# Reshaping a nanobody against succinate dehydrogenase assembly factor 2

The target, succinate dehydrogenase assembly factor 2 from Thermomonas sp.: MNEEQIELNKLRWRCRRGMLELDVLLARWLERRWRQSPMPQRAVFLRLLDCEDDRLWRWLSGLDRPDDPEFVALVDEIRNLPVRA

The starting nanobody, numbered sequentially rather than by an antibody scheme: QVQLVESGGGLVQAGDSLRLSCAASGRSSSFNVDGWFRQALGKEREFVAVILFRLGVTYYTDSVKGRFTISRDNAKNTVYLQMNSLKPEDTAVYYCARGEAGKIRRDFKPSQFDYWGQGTQVTVSS

Every structure here, and every verdict on whether a change helps binding, is computed rather than measured.

## Round 1: A101F and I104Y

In the binder's CDR3, A101 rests against target E21 and W57, while I104 shares a backbone hydrogen bond with target L20. Carrying A101F and I104Y, the nanobody is predicted to be a far weaker binder than the starting design, our first reference. No reliable pose emerges. Two added rings may overcrowd a close fit.

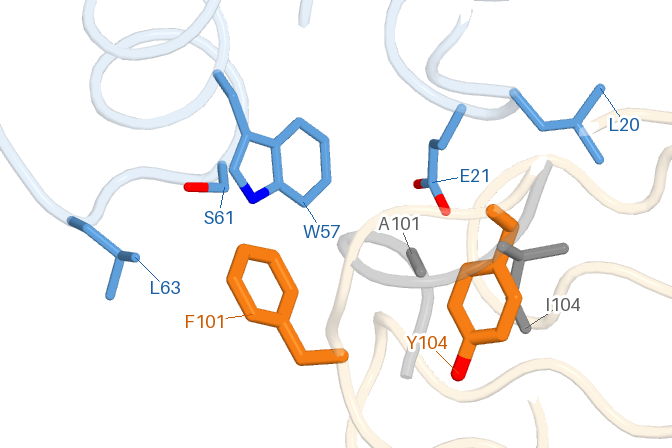
A101F and I104Y laid onto the earlier pose near target L20, E21 and W57, with old side chains gray, new ones orange and target residues blue. Dashes in these pictures mark polar contacts in a single prediction; the text goes by what most predictions agree on, which may be fewer bonds.

## Round 2: L52F and Y59L

L52 and Y59, in CDR2, both touch target L20. It seems from the prediction that the L52F/Y59L variant binds much less strongly than the reference. Its placement is uncertain. Both positions stay hydrophobic, so shape may matter as much as greasiness.

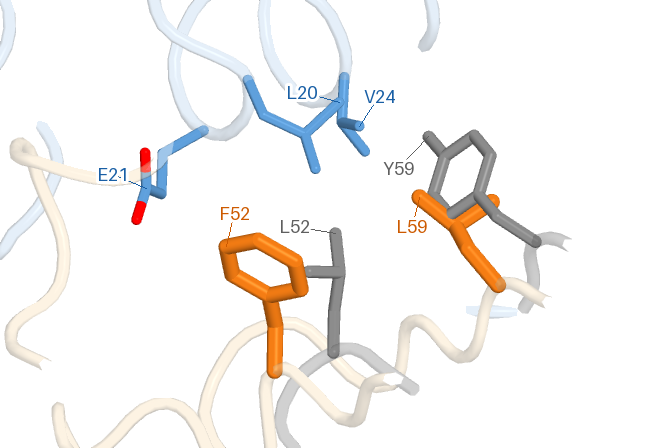
L52F and Y59L beside target L20, E21 and V24.

## Round 3: F31D and G102Y

F31, in CDR1, lies against target W57 and S61; G102, in CDR3, only grazes target M19 and W57. Provided F31D and G102Y are present, the binder's hold is predicted to tighten, and this becomes the reference.

D31 hardly reaches its predecessor's partners, but Y102 settles against M19 and W57. An aromatic ring suits methionine and tryptophan neighbors and plausibly repays the lost phenylalanine contact, although neither replacement is tried alone.

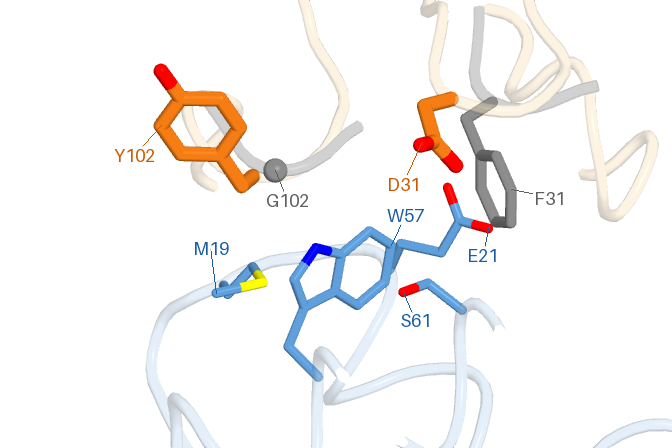
F31D and G102Y near target M19, W57 and S61.

## Round 4: Y59P and Y102R

Binder Y59 covers target L20, and Y102 spans target M19 and W57. In the Y59P/Y102R variant, predicted recognition of the target is poorer.

R102 keeps W57 and forms a salt bridge with target D54, but leaves M19. P59 makes no lasting contact, and binder A101 loses W57. Binder V57 now meets target V24, and binder L55 gains a backbone hydrogen bond with target R28. These gains apparently cannot replace the lost nonpolar packing.

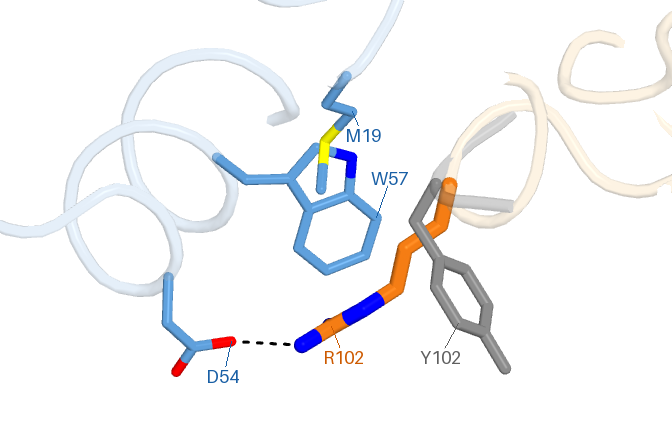
Y102R near target M19, D54 and W57.

## Round 5: A101S and I104V

Binder A101 sits against target E21 and W57, and I104 bonds to the backbone of target L20. The computed annotation for A101S with I104V is strongly affinity-reducing.

Yet S101 keeps both neighbors and hydrogen-bonds to E21, V104 keeps the backbone bond, and binder R105 gains a hydrogen bond to the backbone of target G18. The contacts do not explain this loss.

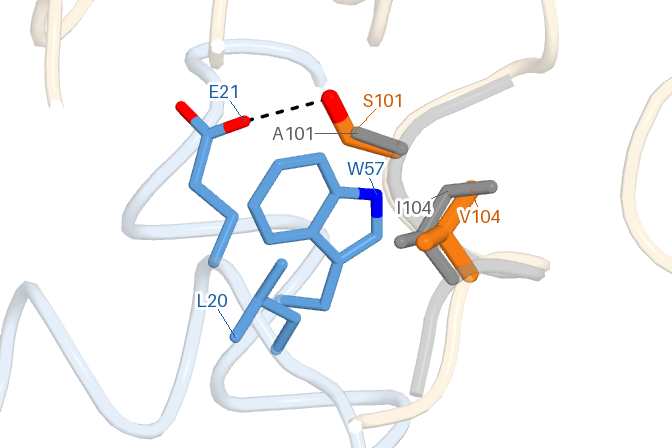
A101S and I104V near target L20, E21 and W57.

## Round 6: A101G and Y102F

Binder A101 and Y102 share target W57, also touching E21 and M19 respectively. When it comes to A101G with Y102F, modelled binding gets much worse. The model finds no trustworthy arrangement. Only a methyl and a hydroxyl are removed, but either could matter, and glycine may also loosen the loop.

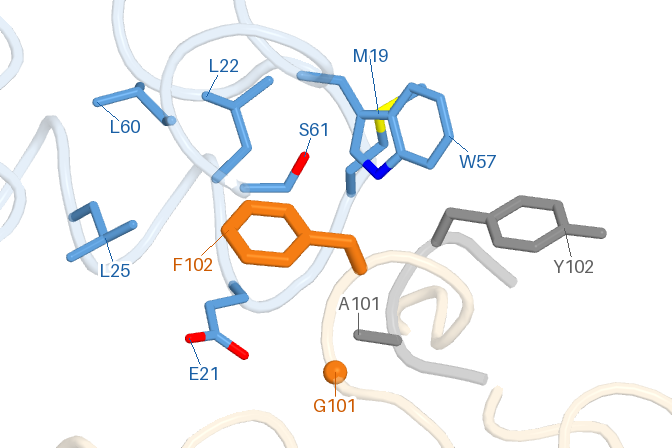
A101G and Y102F near target M19, E21 and W57.

## Round 7: L55D and Y59L

L55, in CDR2, nestles among target E21, V24 and L25, while Y59 meets target L20. Carrying L55D and Y59L, the nanobody is expected to be a much weaker binder. Its position is unresolved. Aspartate would put a negative charge beside E21 and nonpolar side chains, though Y59L also featured in round 2's loss.

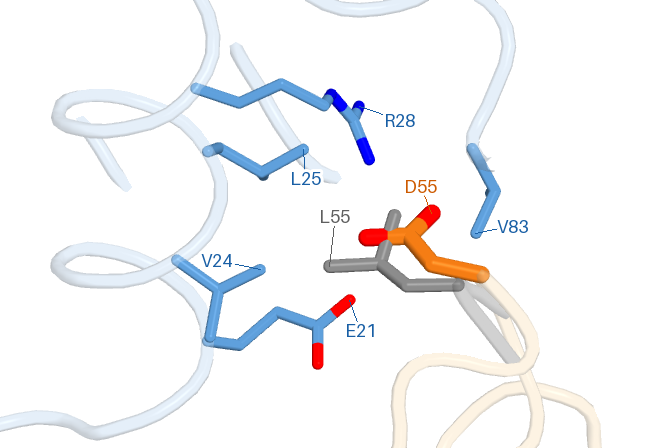
L55D near target E21, V24 and L25.

## Round 8: Y102R and R105P

In the reference, Y102 contacts target M19 and W57, and its CDR3 neighbor R105 touches target G18. As modelled, the Y102R/R105P variant seems to bind far less strongly. No dependable complex is predicted. Besides the loss of the ring, proline may restrict the backbone next to I104's hydrogen bond.

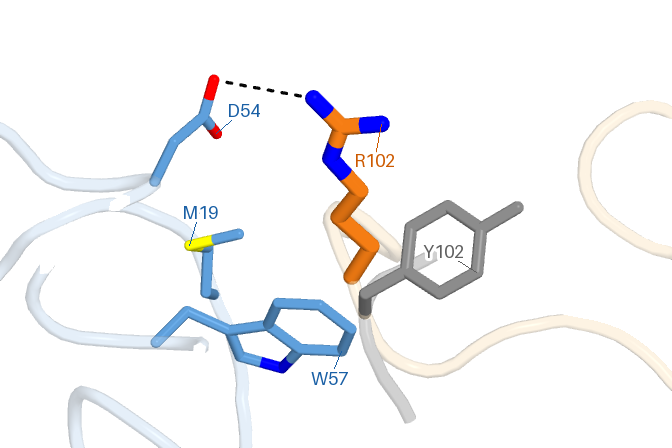
Y102R beside target M19, D54 and W57.

## Round 9: L52M and Y59N

Binder L52 touches target L20 and E21, with Y59 also on L20. Provided L52M and Y59N are present, the binder's hold is expected to loosen sharply. The variant has no settled pose. Flexible methionine and small, polar asparagine may cover L20 poorly.

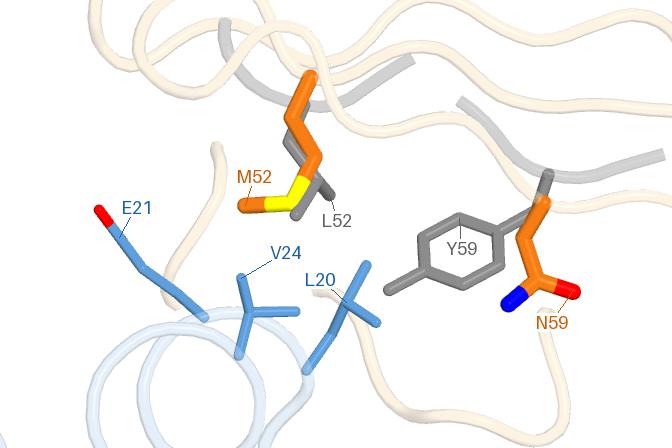
L52M and Y59N near target L20, E21 and V24.

## Round 10: L52Y and R105K

Binder L52 lies on target L20 and E21, and R105 on target G18. In the L52Y/R105K variant, predicted recognition is far poorer, with no clear binding geometry. Lysine preserves the charge, so suspicion falls on the bulky ring at 52, echoing round 2, without proof.

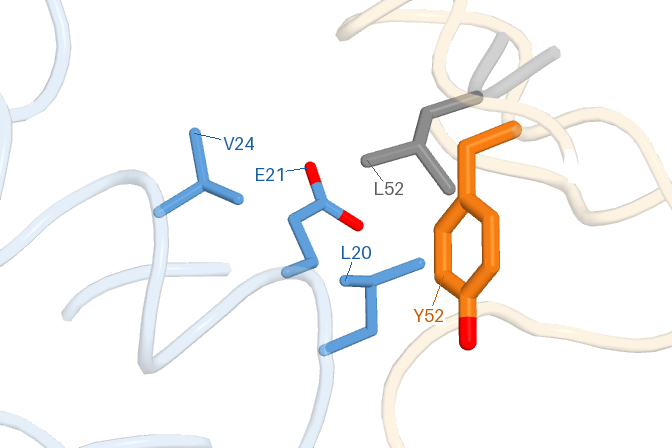
L52Y near target L20, E21 and V24.

## Round 11: L55H and V57I

In CDR2, L55 contacts target E21, V24 and L25, while the binder's V57 just brushes V24. The computed annotation for L55H with V57I is strongly affinity-reducing. The model cannot place this variant with confidence. Histidine's polar ring may suit the largely nonpolar patch badly, though the larger isoleucine could contribute.

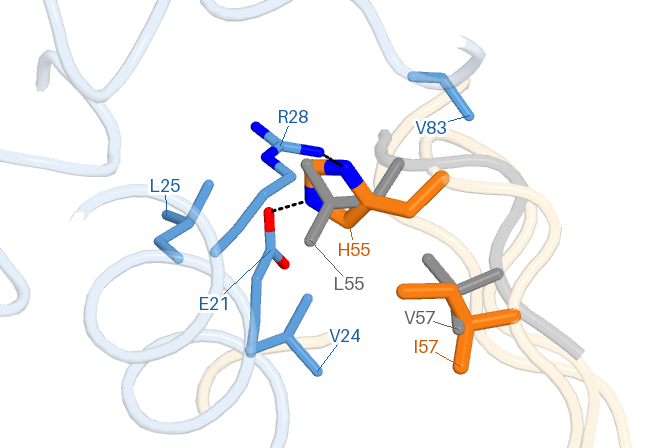
L55H and V57I near target E21, V24 and L25.

## Round 12: R54H and Y59F

R54, in CDR2, forms a salt bridge with target E21, and Y59 touches target L20. When it comes to R54H with Y59F, modelled binding gets worse.

H54 has no persistent partner, and binder D31 now lies near the like-charged E21. F59 keeps L20 and, along with binder L52, reaches target V24. The missing salt bridge is the likely cost, since histidine is shorter and mostly uncharged.

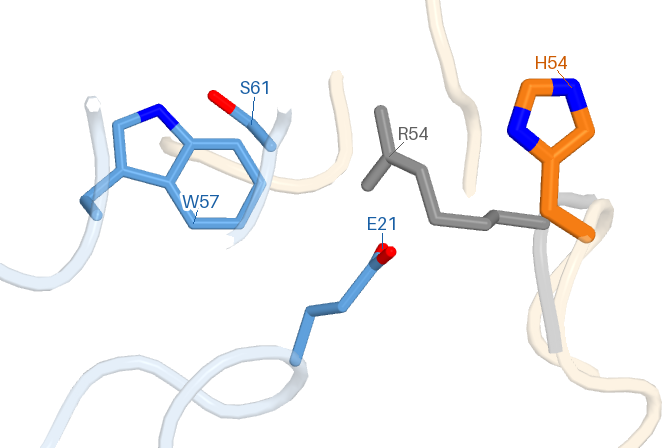
R54H near target E21, W57 and S61.

## Round 13: L52I and I104L

Binder L52 meets target L20 and E21, and I104 holds L20 through the backbone. Carrying L52I and I104L, the nanobody is predicted to be a weaker binder.

L104 keeps that bond and adds packing against L20, but I52 loses E21. Binder A101 leaves target E21 and W57, and Y102 leaves target M19, while round 4's gains at target V24 and R28 return. Merely moving side-chain branches seems to shift the binder away from useful CDR3 contacts.

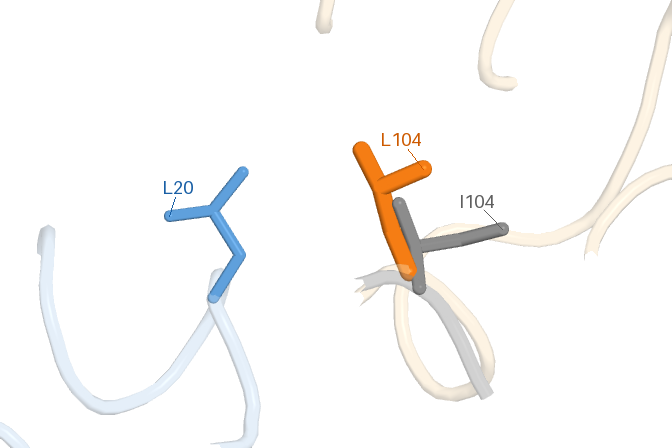
I104L beside target L20.

## Round 14: L55I and I104T

Binder L55 fits against target E21, V24 and L25, while I104 makes its backbone bond to target L20. The L55I/I104T variant is predicted to bind less strongly than the reference.

T104 preserves the bond and leans on L20. I55 keeps V24 but exchanges E21 and L25 for target R28, suggesting that leucine's shape fills this spot better.

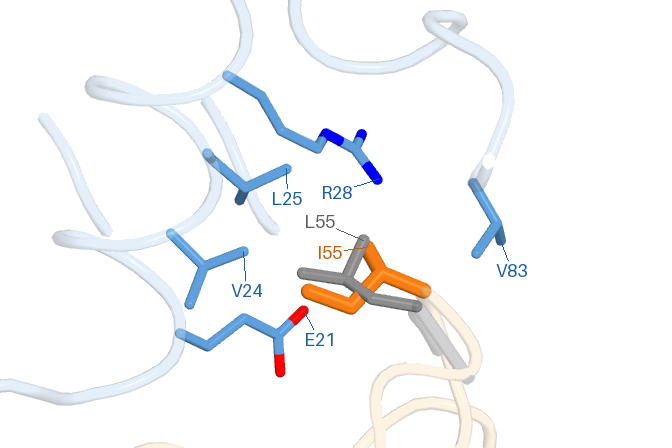
L55I near target E21, V24, L25 and R28.

## Round 15: R54E and R105Y

Binder R54 pairs with target E21, and R105 lies against target G18. Provided R54E and R105Y are present, the binder's hold is predicted to loosen greatly. No convincing pose remains. Glutamate would turn attraction to E21 into repulsion; the tyrosine's share is unknown.

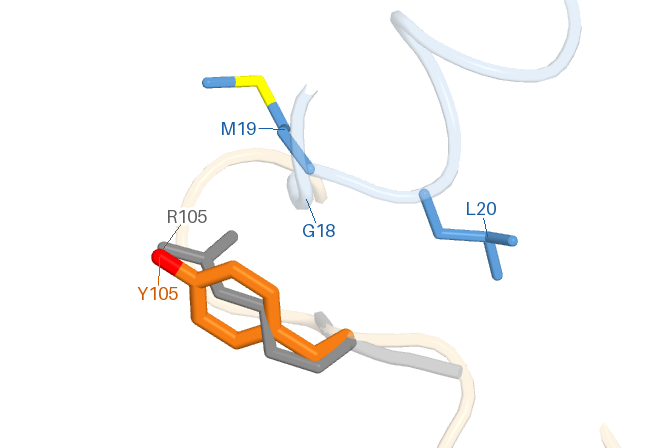
R105Y laid onto the earlier pose near target G18, M19 and L20.

## Round 16: A101I and R106Q

Binder A101 adjoins target E21 and W57. R106, in CDR3, touches target L20 and R16, whose positive charge it shares. In the A101I/R106Q variant, predicted recognition is much poorer, and the docking is uncertain. Glutamine would remove the repulsion, but isoleucine may be too large for position 101.

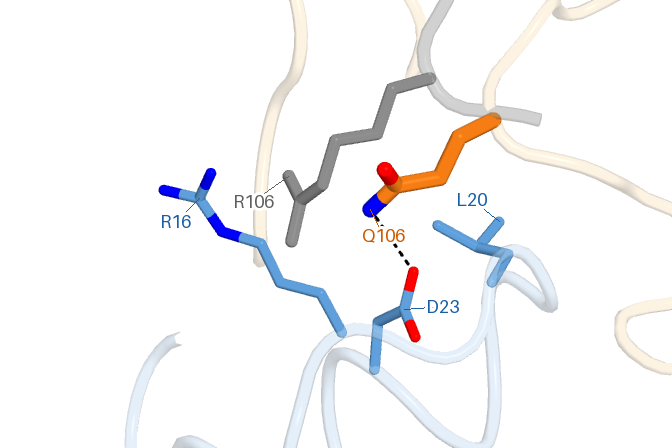
R106Q near target R16, L20 and D23.

## Round 17: D31G and R106W

Binder D31 only skims target W57 and S61, while R106 touches target L20 and the like-charged R16. The computed annotation for D31G with R106W is affinity-enhancing, and this becomes the reference.

G31 makes no stable contact. W106 spreads across target R16, G18, L20, D23 and V24, and hydrogen-bonds to D23. Tryptophan plausibly helps by removing repulsion and supplying a broad ring with a hydrogen-bond donor, though losing D31's charge may also help.

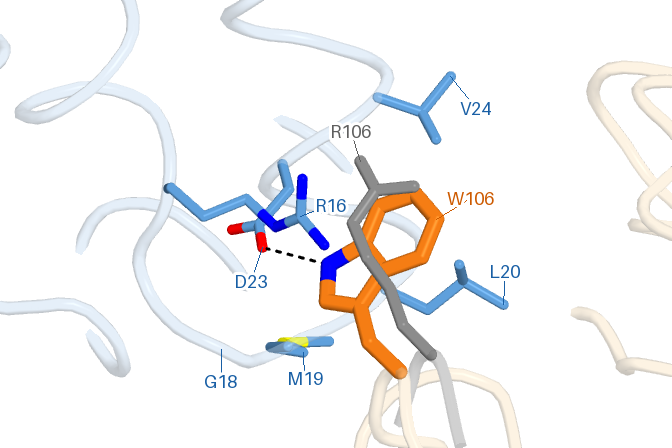
R106W against target R16, G18, L20, D23 and V24.

## Round 18: Y59W and W106R

Binder Y59 now touches target L20 and V24, and W106 covers the patch from target R16 to V24. When it comes to Y59W with W106R, modelled binding gets much worse.

W59 keeps both partners, but R106 gives up tryptophan's contacts and again faces R16's charge. Binder L52 loses L20, and A101 loses target W57. This supports the value of W106, although W59 could share the blame.

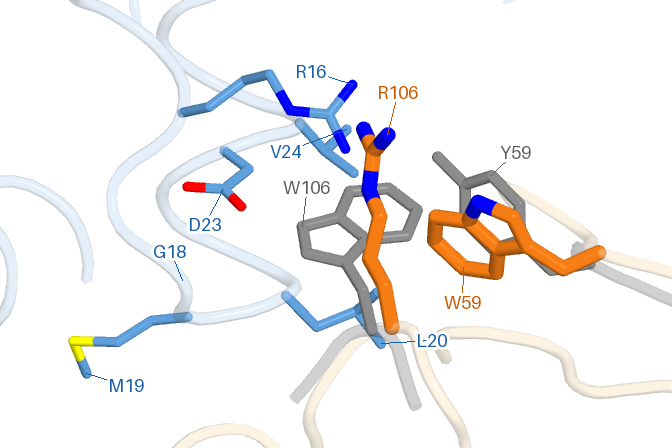
W106R and Y59W near target R16, L20, D23 and V24.

## The resulting design

The best design is that of round 17, carrying F31G, G102Y and R106W. It is predicted to bind far better than the start, with moderate confidence in its interface.

Its sequence: QVQLVESGGGLVQAGDSLRLSCAASGRSSSGNVDGWFRQALGKEREFVAVILFRLGVTYYTDSVKGRFTISRDNAKNTVYLQMNSLKPEDTAVYYCARGEAYKIRWDFKPSQFDYWGQGTQVTVSS

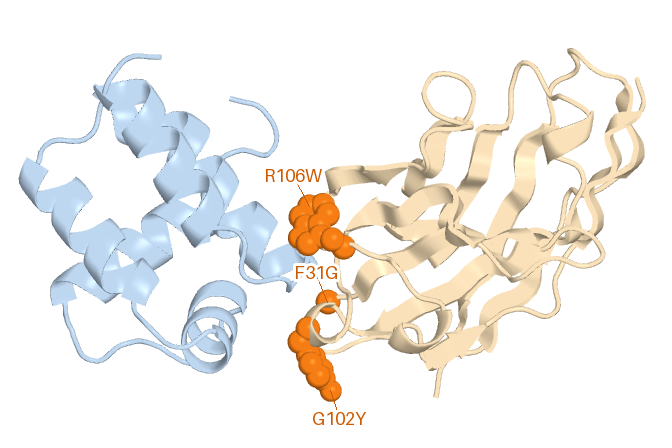
The final complex, target pale blue and binder pale orange, with side chains that differ from the start as orange spheres.

## What this target wants

The predictions favor a hydrophobic surround for target L20, supplied by binder V33, L52, Y59, I104, W106 and F108, with I104 also bonding backbone to backbone. They favor tyrosine at 102 against target M19 and W57, and tryptophan at 106 beside target R16 and D23. Target E21 is well served by binder R54's positive charge, and target V24 and L25 by leucine at 55. R105 adds contact with target M19, while position 31 can do without a side chain.

They disfavor like charges facing target R16 or E21, polar residues at 55, and trading aromatic packing for a salt bridge. Every variant that alters L52, Y59, A101 or I104 fares worse, even with conservative replacements. Because replacements always come in pairs, these preferences remain inferences about individual positions.